# Substitutions in a minibinder against a DUF2325 domain-containing protein

The binder covers a largely hydrophobic surface of a DUF2325 domain-containing protein from Bacillota, where a β-sheet is flanked by helices and bordered by charged side chains. The 64-residue minibinder lays two helices across this surface and pairs a short strand with the edge of the sheet.

Target sequence: MTVLLVGADQLGNIPKELKQYGCKEIIHWSGRKAKTRKKSIPANVEIVLVFYDFVSHGLMDVIKEQAKRRQLPIVFSRRGTCELRKALLHFRDKMQMSSDSQVKATI

Starting binder sequence: QEANLSPEEREHLLIIGMLFQMANEYARRQRRERGMSYRAGLRQFFRLFKEIVGDDEDVEIEVN

In silico complex, binder last:
């Protein structure tokens, strides 16, 4: 799975650690550099993750248009871990409740 | 570790990792059980995520 991550200014070893979660490649774009608007989403990207607080409106519009053309899912998160964590945990709980009858989550 | 991650950045990595792992496992299951393409499986995962989570918790999803 190849992910484009937009925003989040400092990744450090995040790409290396995310390979342990089955990610083959993580491509990181700064949300604040003007020349990022000239980039095209690489053809091997399968998911886009955008952090709202670190992305200009102009870049966001460009990314949305490119992802729409390529049928890529986009996840937008307003802030760091709190909001995304809440969403993920809620989804997991709902999927487990949905599976309580006969179908368990594969994960 | 080798990176100078704040506690907040490390937690963020773990949550992103969990999201990606769930999406990957779902898409692989749909491919194995229903012959769905991996990319179609990812799209279906995020469609379900959007249906359950919505857009009201500072997380927005576009399934294109």

All structures and changes in binding described here are computed, and none has been measured at the bench. Each mutant is built on and compared with the reference, the best design up to that point, beginning with the starting sequence.

## 1. L13N + I61L

Predicted binding is unchanged by L13N + I61L. In binder helix 1, Leu13 lies against target Ile14, Glu17 and Leu18, whereas the polar Asn retains only Ile14. In the binder strand, Leu61 exchanges a marginal contact with target Ile74 for packing against Val75. The loss and the gain may offset each other, and neither substitution is kept.

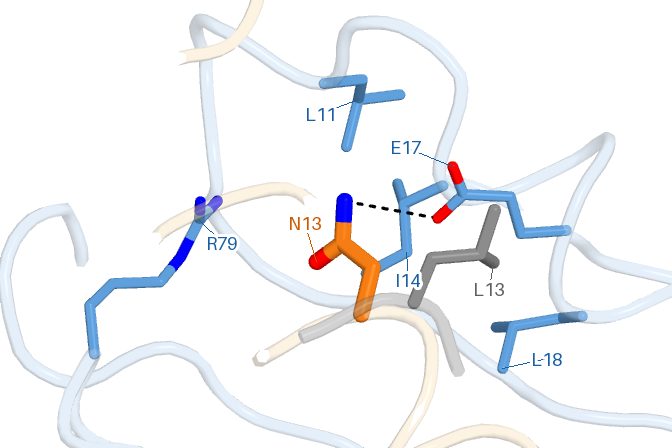
L13N, with the old side chain in gray, the new one in orange and target Leu11, Ile14, Glu17, Leu18 and Arg79 in blue. These views use one predicted model apiece and draw its polar contacts as dashes; the text goes by what most predictions agree on, which may be fewer bonds.

## 2. R10P + L48F

The calculation neither favors nor disfavors R10P + L48F. Proline removes the salt bridge from binder Arg10, in helix 1, to target Glu17. In helix 2, Phe48 meets target Phe91 as Leu did. The salt bridge appears dispensable in this combination, and the reference stands.

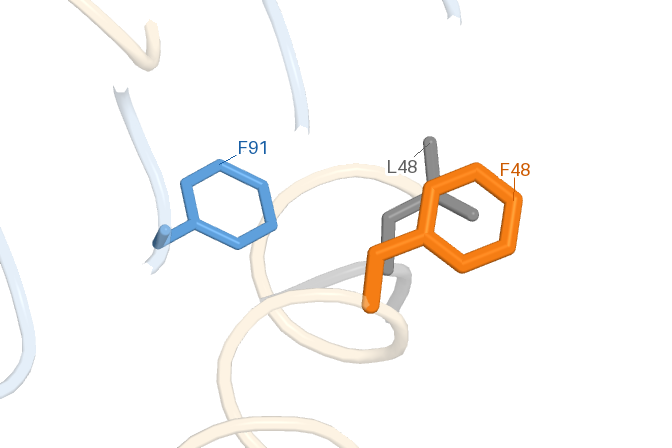
L48F beside target Phe91.

## 3. I15A

I15A is predicted to strengthen binding and becomes the reference. Alanine at this helix 1 position still reaches target Leu84 and Arg85. Binder His12 gains a contact with target Leu84, and binder Asp58 a hydrogen bond to target Thr81. Replacing a β-branched side chain with a small, helix-favoring one may let the binder settle more comfortably against the target helix.

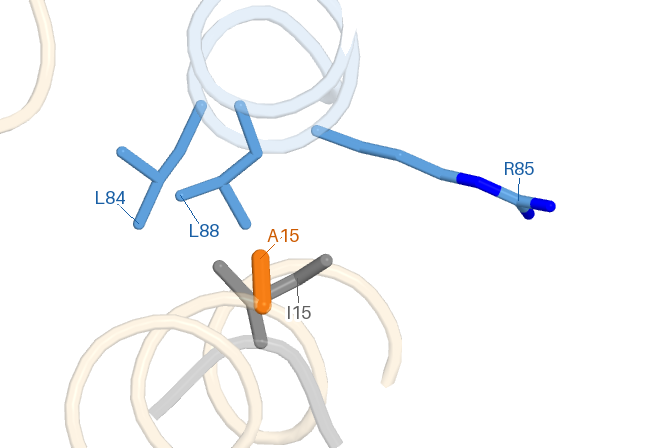
I15A with target Leu84, Arg85 and Leu88.

## 4. Q1P + V53Y

Q1P + V53Y is expected to be a weaker binder and is set aside. The binder's first residue loses only a glancing contact with target Asn13. In helix 2, Val53 touches target Ala87 and Phe91, while Tyr touches Leu84 and Ala87. The large phenol may fit poorly here, although its effect is not isolated.

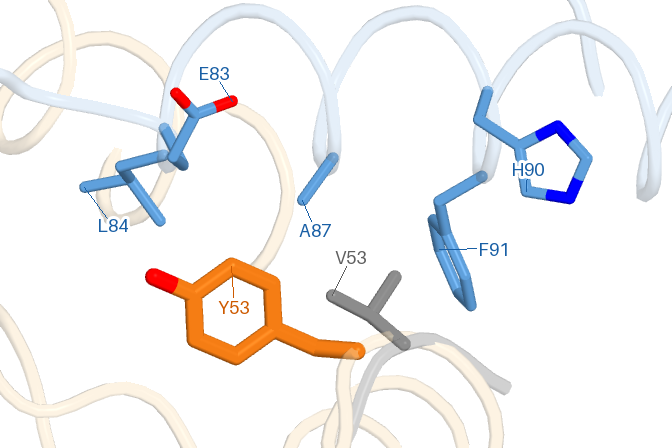
V53Y among target Glu83, Leu84, Ala87, His90 and Phe91.

## 5. A15F

A15F is disfavored by the calculation, so binder Ala15 stays. The ring keeps target Leu84 but contacts Leu88 in place of Arg85. Since Ile also ranks below Ala, a bulky hydrophobic group probably suits this close approach of helices less well than a methyl.

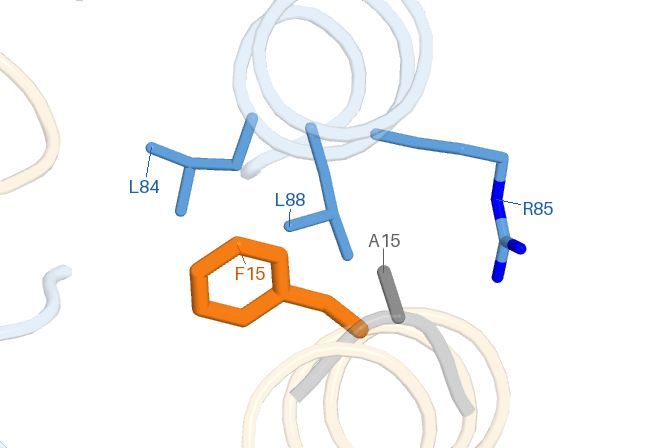
A15F with target Leu84, Arg85 and Leu88.

## 6. L5F + L19Y

With L5F + L19Y, predicted binding is reduced. In the binder's N-terminal loop, Leu5 contacts target Leu11, and Phe extends this to Ala8, Ile14 and Phe54. In helix 1, Tyr19 remains against target Leu88. The wider contacts do not explain the decline, though placing a hydroxyl in nonpolar surroundings could contribute. Both substitutions are dropped.

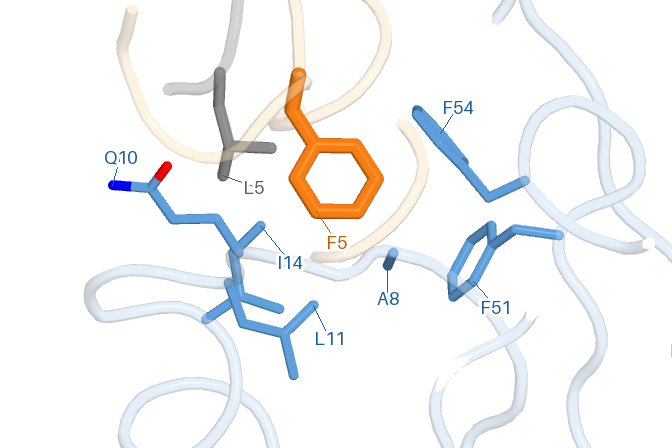
L5F near target Ala8, Leu11, Ile14 and Phe54, with the old binder laid onto the new pose.

## 7. E2L

E2L leaves predicted binding essentially the same and is not retained. Binder Glu2, in the N-terminal loop, lies near the like-charged target Glu17, while Leu finds no lasting partner. Any repulsion relieved at this position is presumably small.

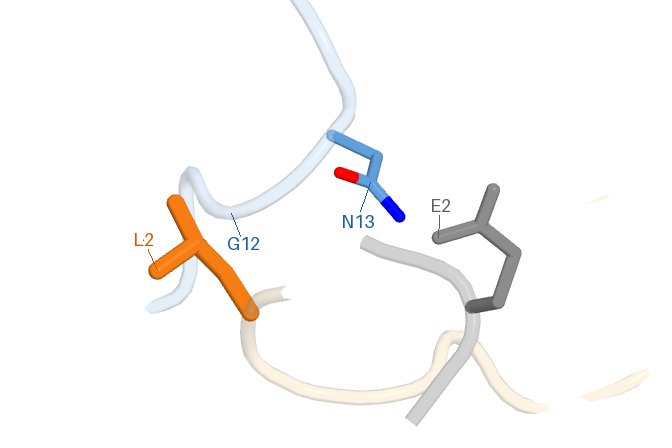
E2L near target Gly12 and Asn13, with the old binder superposed on the new pose.

## 8. D56P + N64Q

D56P + N64Q is predicted to stabilize the complex, and both substitutions enter the reference. In the loop after binder helix 2, Asp56 only grazes target Glu83, Leu84 and Ala87, whereas Pro rests against them. Proline may help by stiffening the loop and replacing a negative charge near target Glu83 with nonpolar surface. At the binder's C terminus, Gln64 keeps target Lys68 and Gln71 but lacks the hydrogen bond that Asn makes to the target Leu72 backbone. The gain belongs to the pair.

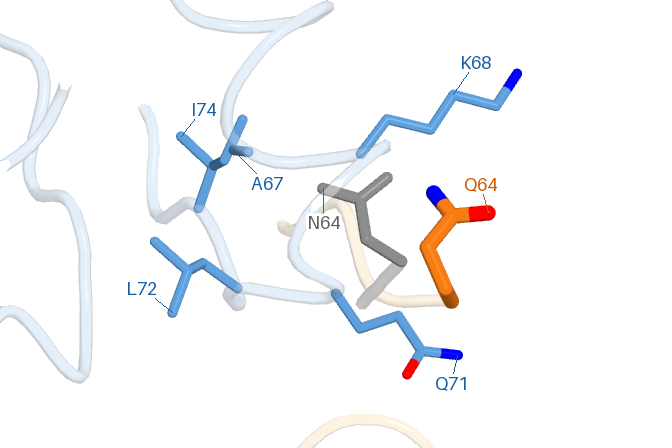
N64Q with target Ala67, Lys68, Gln71, Leu72 and Ile74.

## 9. I52D

I52D is neutral in the calculation. In binder helix 2, Ile52 contacts target Phe91, Lys94 and Met95. Aspartate gives up Met95 but forms a salt bridge with Lys94, which plausibly compensates for the lost hydrophobic contact. The reference keeps Ile.

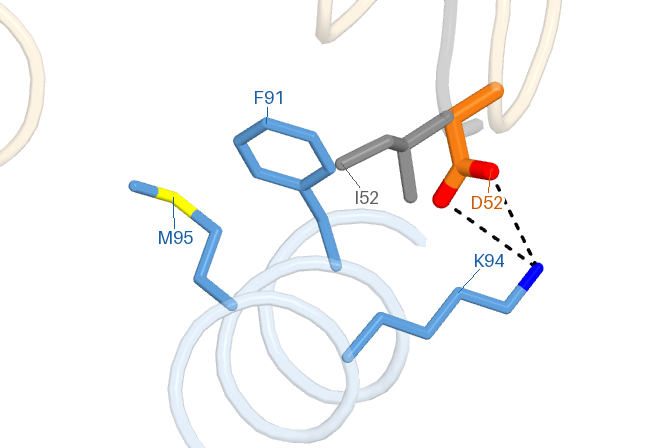
I52D with target Phe91, Lys94 and Met95.

## 10. R39Y

R39Y is expected to bind about as well as the reference and is not adopted. Binder Arg39, in helix 2, donates hydrogen bonds to the backbone of target Ala43 and Val45 but sits near the positive target Arg70. Tyrosine instead leans on target Glu46 and Leu72, apparently an even exchange.

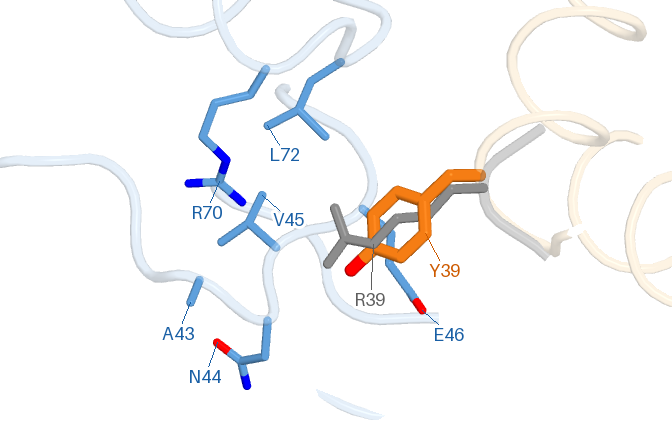
R39Y near target Ala43, Val45, Glu46, Arg70 and Leu72.

## 11. Q1P + L14I

Q1P + L14I makes no appreciable difference to predicted binding, and the reference stands. Neither Gln nor Pro at binder position 1 engages the target steadily, and Ile14 in helix 1 meets target Tyr21 as Leu does. The tolerance of Q1P here points toward V53Y as the liability in mutant 4.

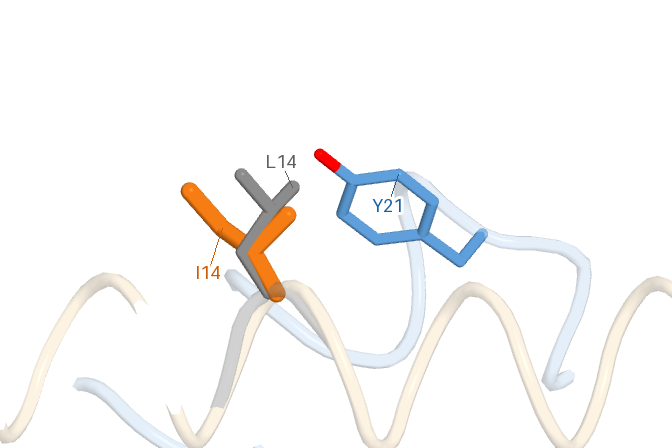
L14I beside target Tyr21.

## 12. Y26N

Predicted binding holds steady with Y26N, which is not carried forward. Binder Tyr26, in helix 1, touches Thr106 near the target's C terminus, and Asn loses this contact. That end of the target seems to contribute little.

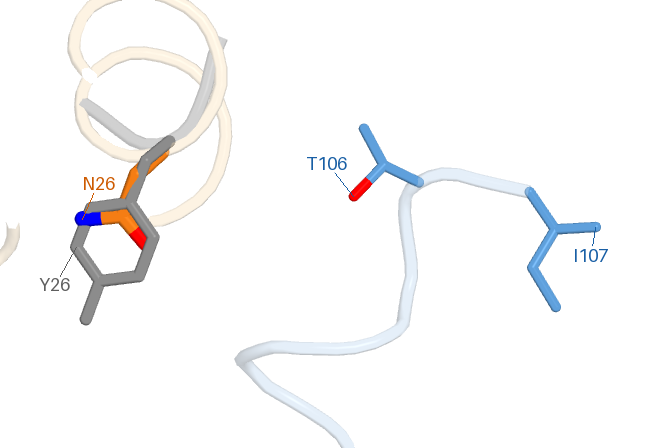
Y26N near target Thr106 and Ile107.

## 13. H12W + F49N

H12W + F49N is predicted to weaken binding greatly and is rejected. In binder helix 1, Trp12 preserves the hydrogen bond to target Ser77 and reaches Phe51, but loses the contacts that His makes with target Leu84 and the Arg78 backbone. In helix 2, Phe49 nestles against target Ala87, Leu88 and Phe91, while Asn makes no stable contact. The binder as a whole also shifts. Uncovering this hydrophobic patch is a likely cause, although the bulky indole may share responsibility.

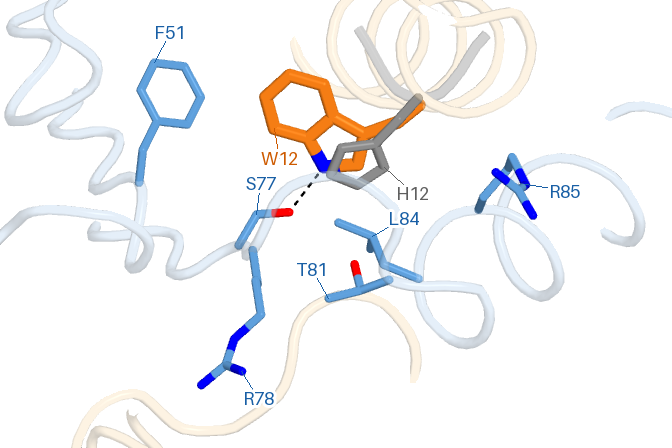
H12W among target Phe51, Ser77, Arg78, Thr81, Leu84 and Arg85.

## 14. F20L + V63W

The calculation strongly disfavors F20L + V63W, and neither substitution is kept. From helix 1, binder Phe20 spans target Met1, Val3, Cys23, Ile47, Leu49 and Val75. Leucine no longer reaches Val3, Leu49 or Val75, all in the target's sheet. Near the binder's C terminus, Val63 has no regular partner and Trp merely brushes target Leu72 and Pro73. An underfilled pocket is the simplest inference, though a cost from Trp cannot be excluded.

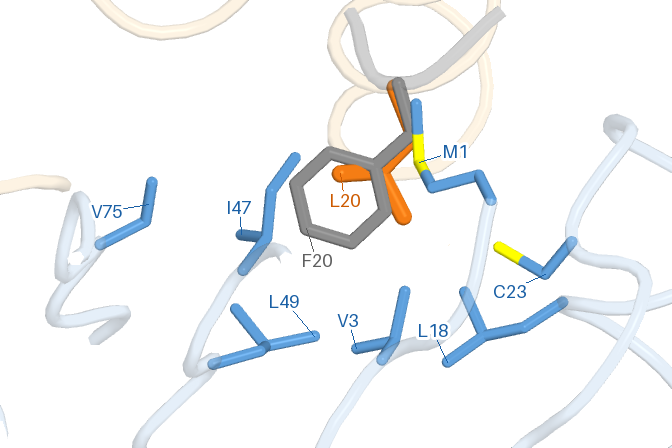
F20L with target Met1, Val3, Leu18, Cys23, Ile47, Leu49 and Val75.

## 15. A15Q + P56I

A15Q + P56I is predicted neither to stabilize nor to destabilize the complex, so the reference remains. Binder Gln15 contacts target Leu84 and Arg85 as Ala does, and its flexible, unbranched chain may be easier to accommodate than Ile or Phe. Binder Ile56 keeps the loop against target Glu83 and Leu84 but loses Ala87.

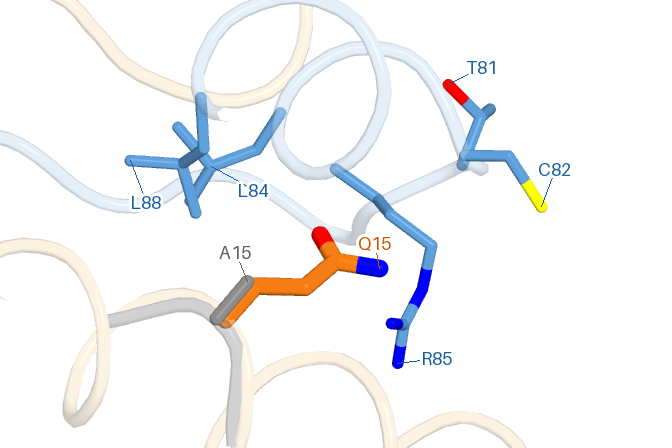
A15Q with target Thr81, Cys82, Leu84, Arg85 and Leu88.

## 16. L48P + F49V

L48P + F49V is expected to be a far weaker binder and is discarded. In the reference, binder Leu48 covers target Phe91 and Met95, and binder Phe49 covers target Ala87, Leu88 and Phe91. The mutant cannot be placed reliably on the target, so its contacts are unknown. Proline probably disrupts helix 2, while Val offers much less surface than Phe.

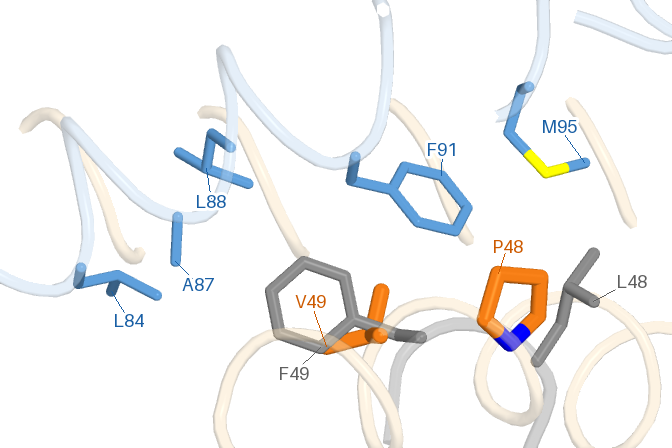
L48P + F49V laid onto the reference pose, with target Leu84, Ala87, Leu88, Phe91 and Met95.

## 17. L14F + R43D

L14F + R43D is predicted to destabilize the complex and is not kept. Binder Phe14 stays against target Tyr21, adding bulk without a new partner. In helix 2, the short, acidic Asp43 loses the contact that Arg makes with target Gln71. Either change could account for the result.

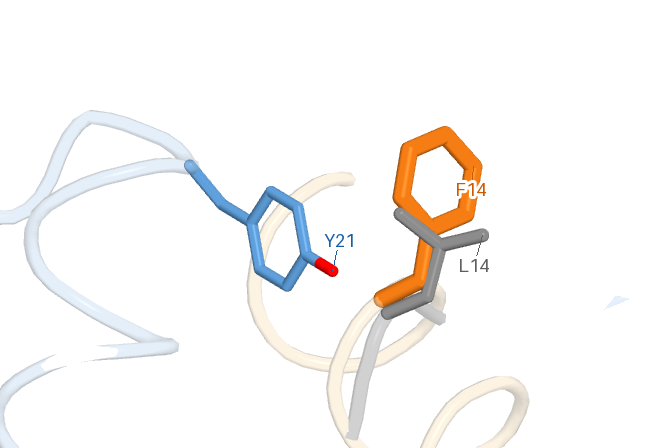
L14F beside target Tyr21.

## 18. E57D + Q64E

For E57D + Q64E, predicted binding is unchanged, as is the reference. Shortening binder loop residue 57 loosens its contact with target Glu83. Binder Glu64 lies against target Lys68 and Gln71 as Gln does, without forming a salt bridge to the lysine. Both positions appear to tolerate similar polar residues.

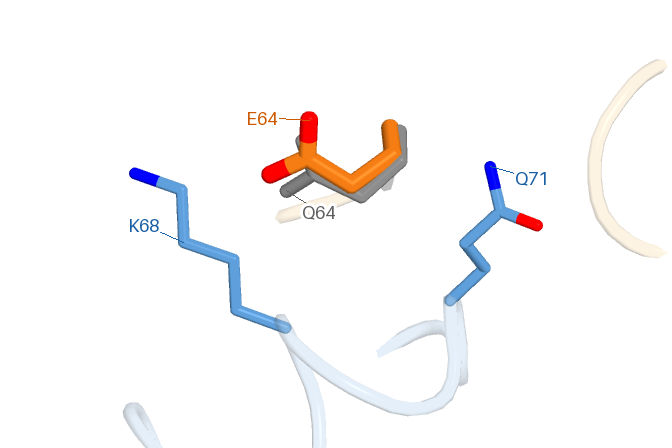
Q64E with target Lys68 and Gln71.

## 19. Q1S + L14A

Predicted binding is improved by Q1S + L14A, which becomes the reference. Binder Ser1 makes a faint contact with target Gln10, where the original residue has no steady partner. Binder Ala14 largely withdraws from target Tyr21, which binder Met18 now contacts, and binder Leu5 regains target Leu11. With Ile neutral and Phe disfavored at position 14, a small residue may let helix 1 seat better, but each of these comparisons includes a second substitution.

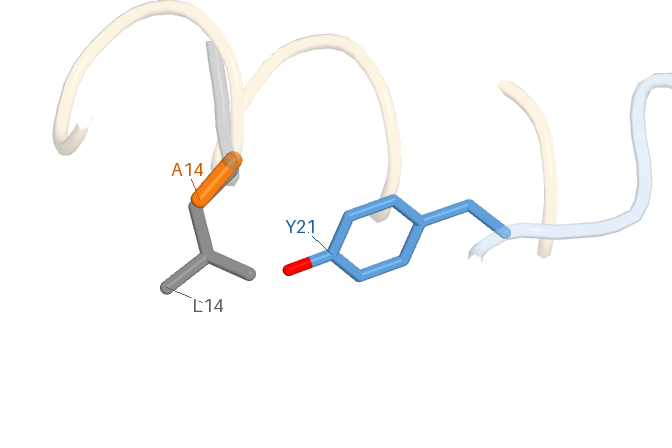
L14A beside target Tyr21.

## The final design and the target's preferences

The best design overall is mutant 19, which carries Q1S + L14A + I15A + D56P + N64Q. It is expected to be a much stronger binder than the starting design, and its interface is modelled with confidence.

Final binder sequence: SEANLSPEEREHLAAIGMLFQMANEYARRQRRERGMSYRAGLRQFFRLFKEIVGDPEDVEIEVQ

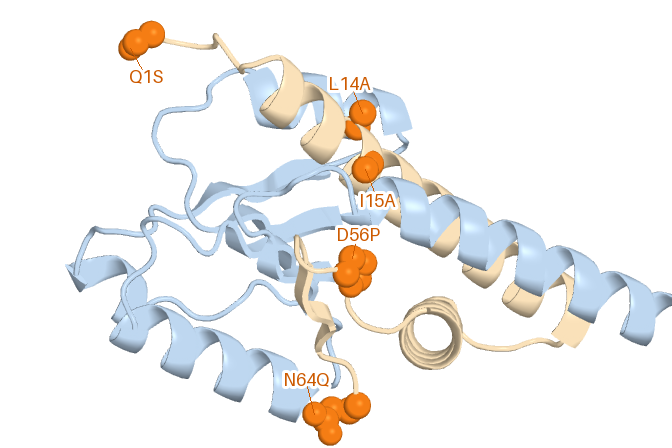
The final complex, with the target in pale blue, the binder in pale orange and side chains that differ from the start as orange spheres.

The predictions favor large hydrophobic side chains at the center of the interface: binder Phe20 in the pocket over the target's sheet, and binder Phe49 against target Ala87, Leu88 and Phe91. The evidence for both comes from double mutants. Binder Leu19, Phe46 and Val53 extend this nonpolar surface. Beside it, binder His12 forms a hydrogen bond with target Ser77, and the backbones of binder Asp58, Glu60 and Glu62 pair with target Arg78, Phe76 and Ile74, respectively.

Compact residues are favored where helix 1 approaches the target's helices, with Ala at binder position 15 and, less certainly, at 14. Proline or another nonpolar residue appears to suit loop position 56. Binder positions 2, 26, 39 and 52 each accept a quite different side chain with little predicted effect.

The calculations argue against shrinking either central phenylalanine, putting proline within helix 2 or placing a bulky hydrophobic residue at position 15. Mutants that introduce aromatic rings at binder positions 5, 12, 14, 19, 53 or 63 are also disfavored, although none of those substitutions is examined alone.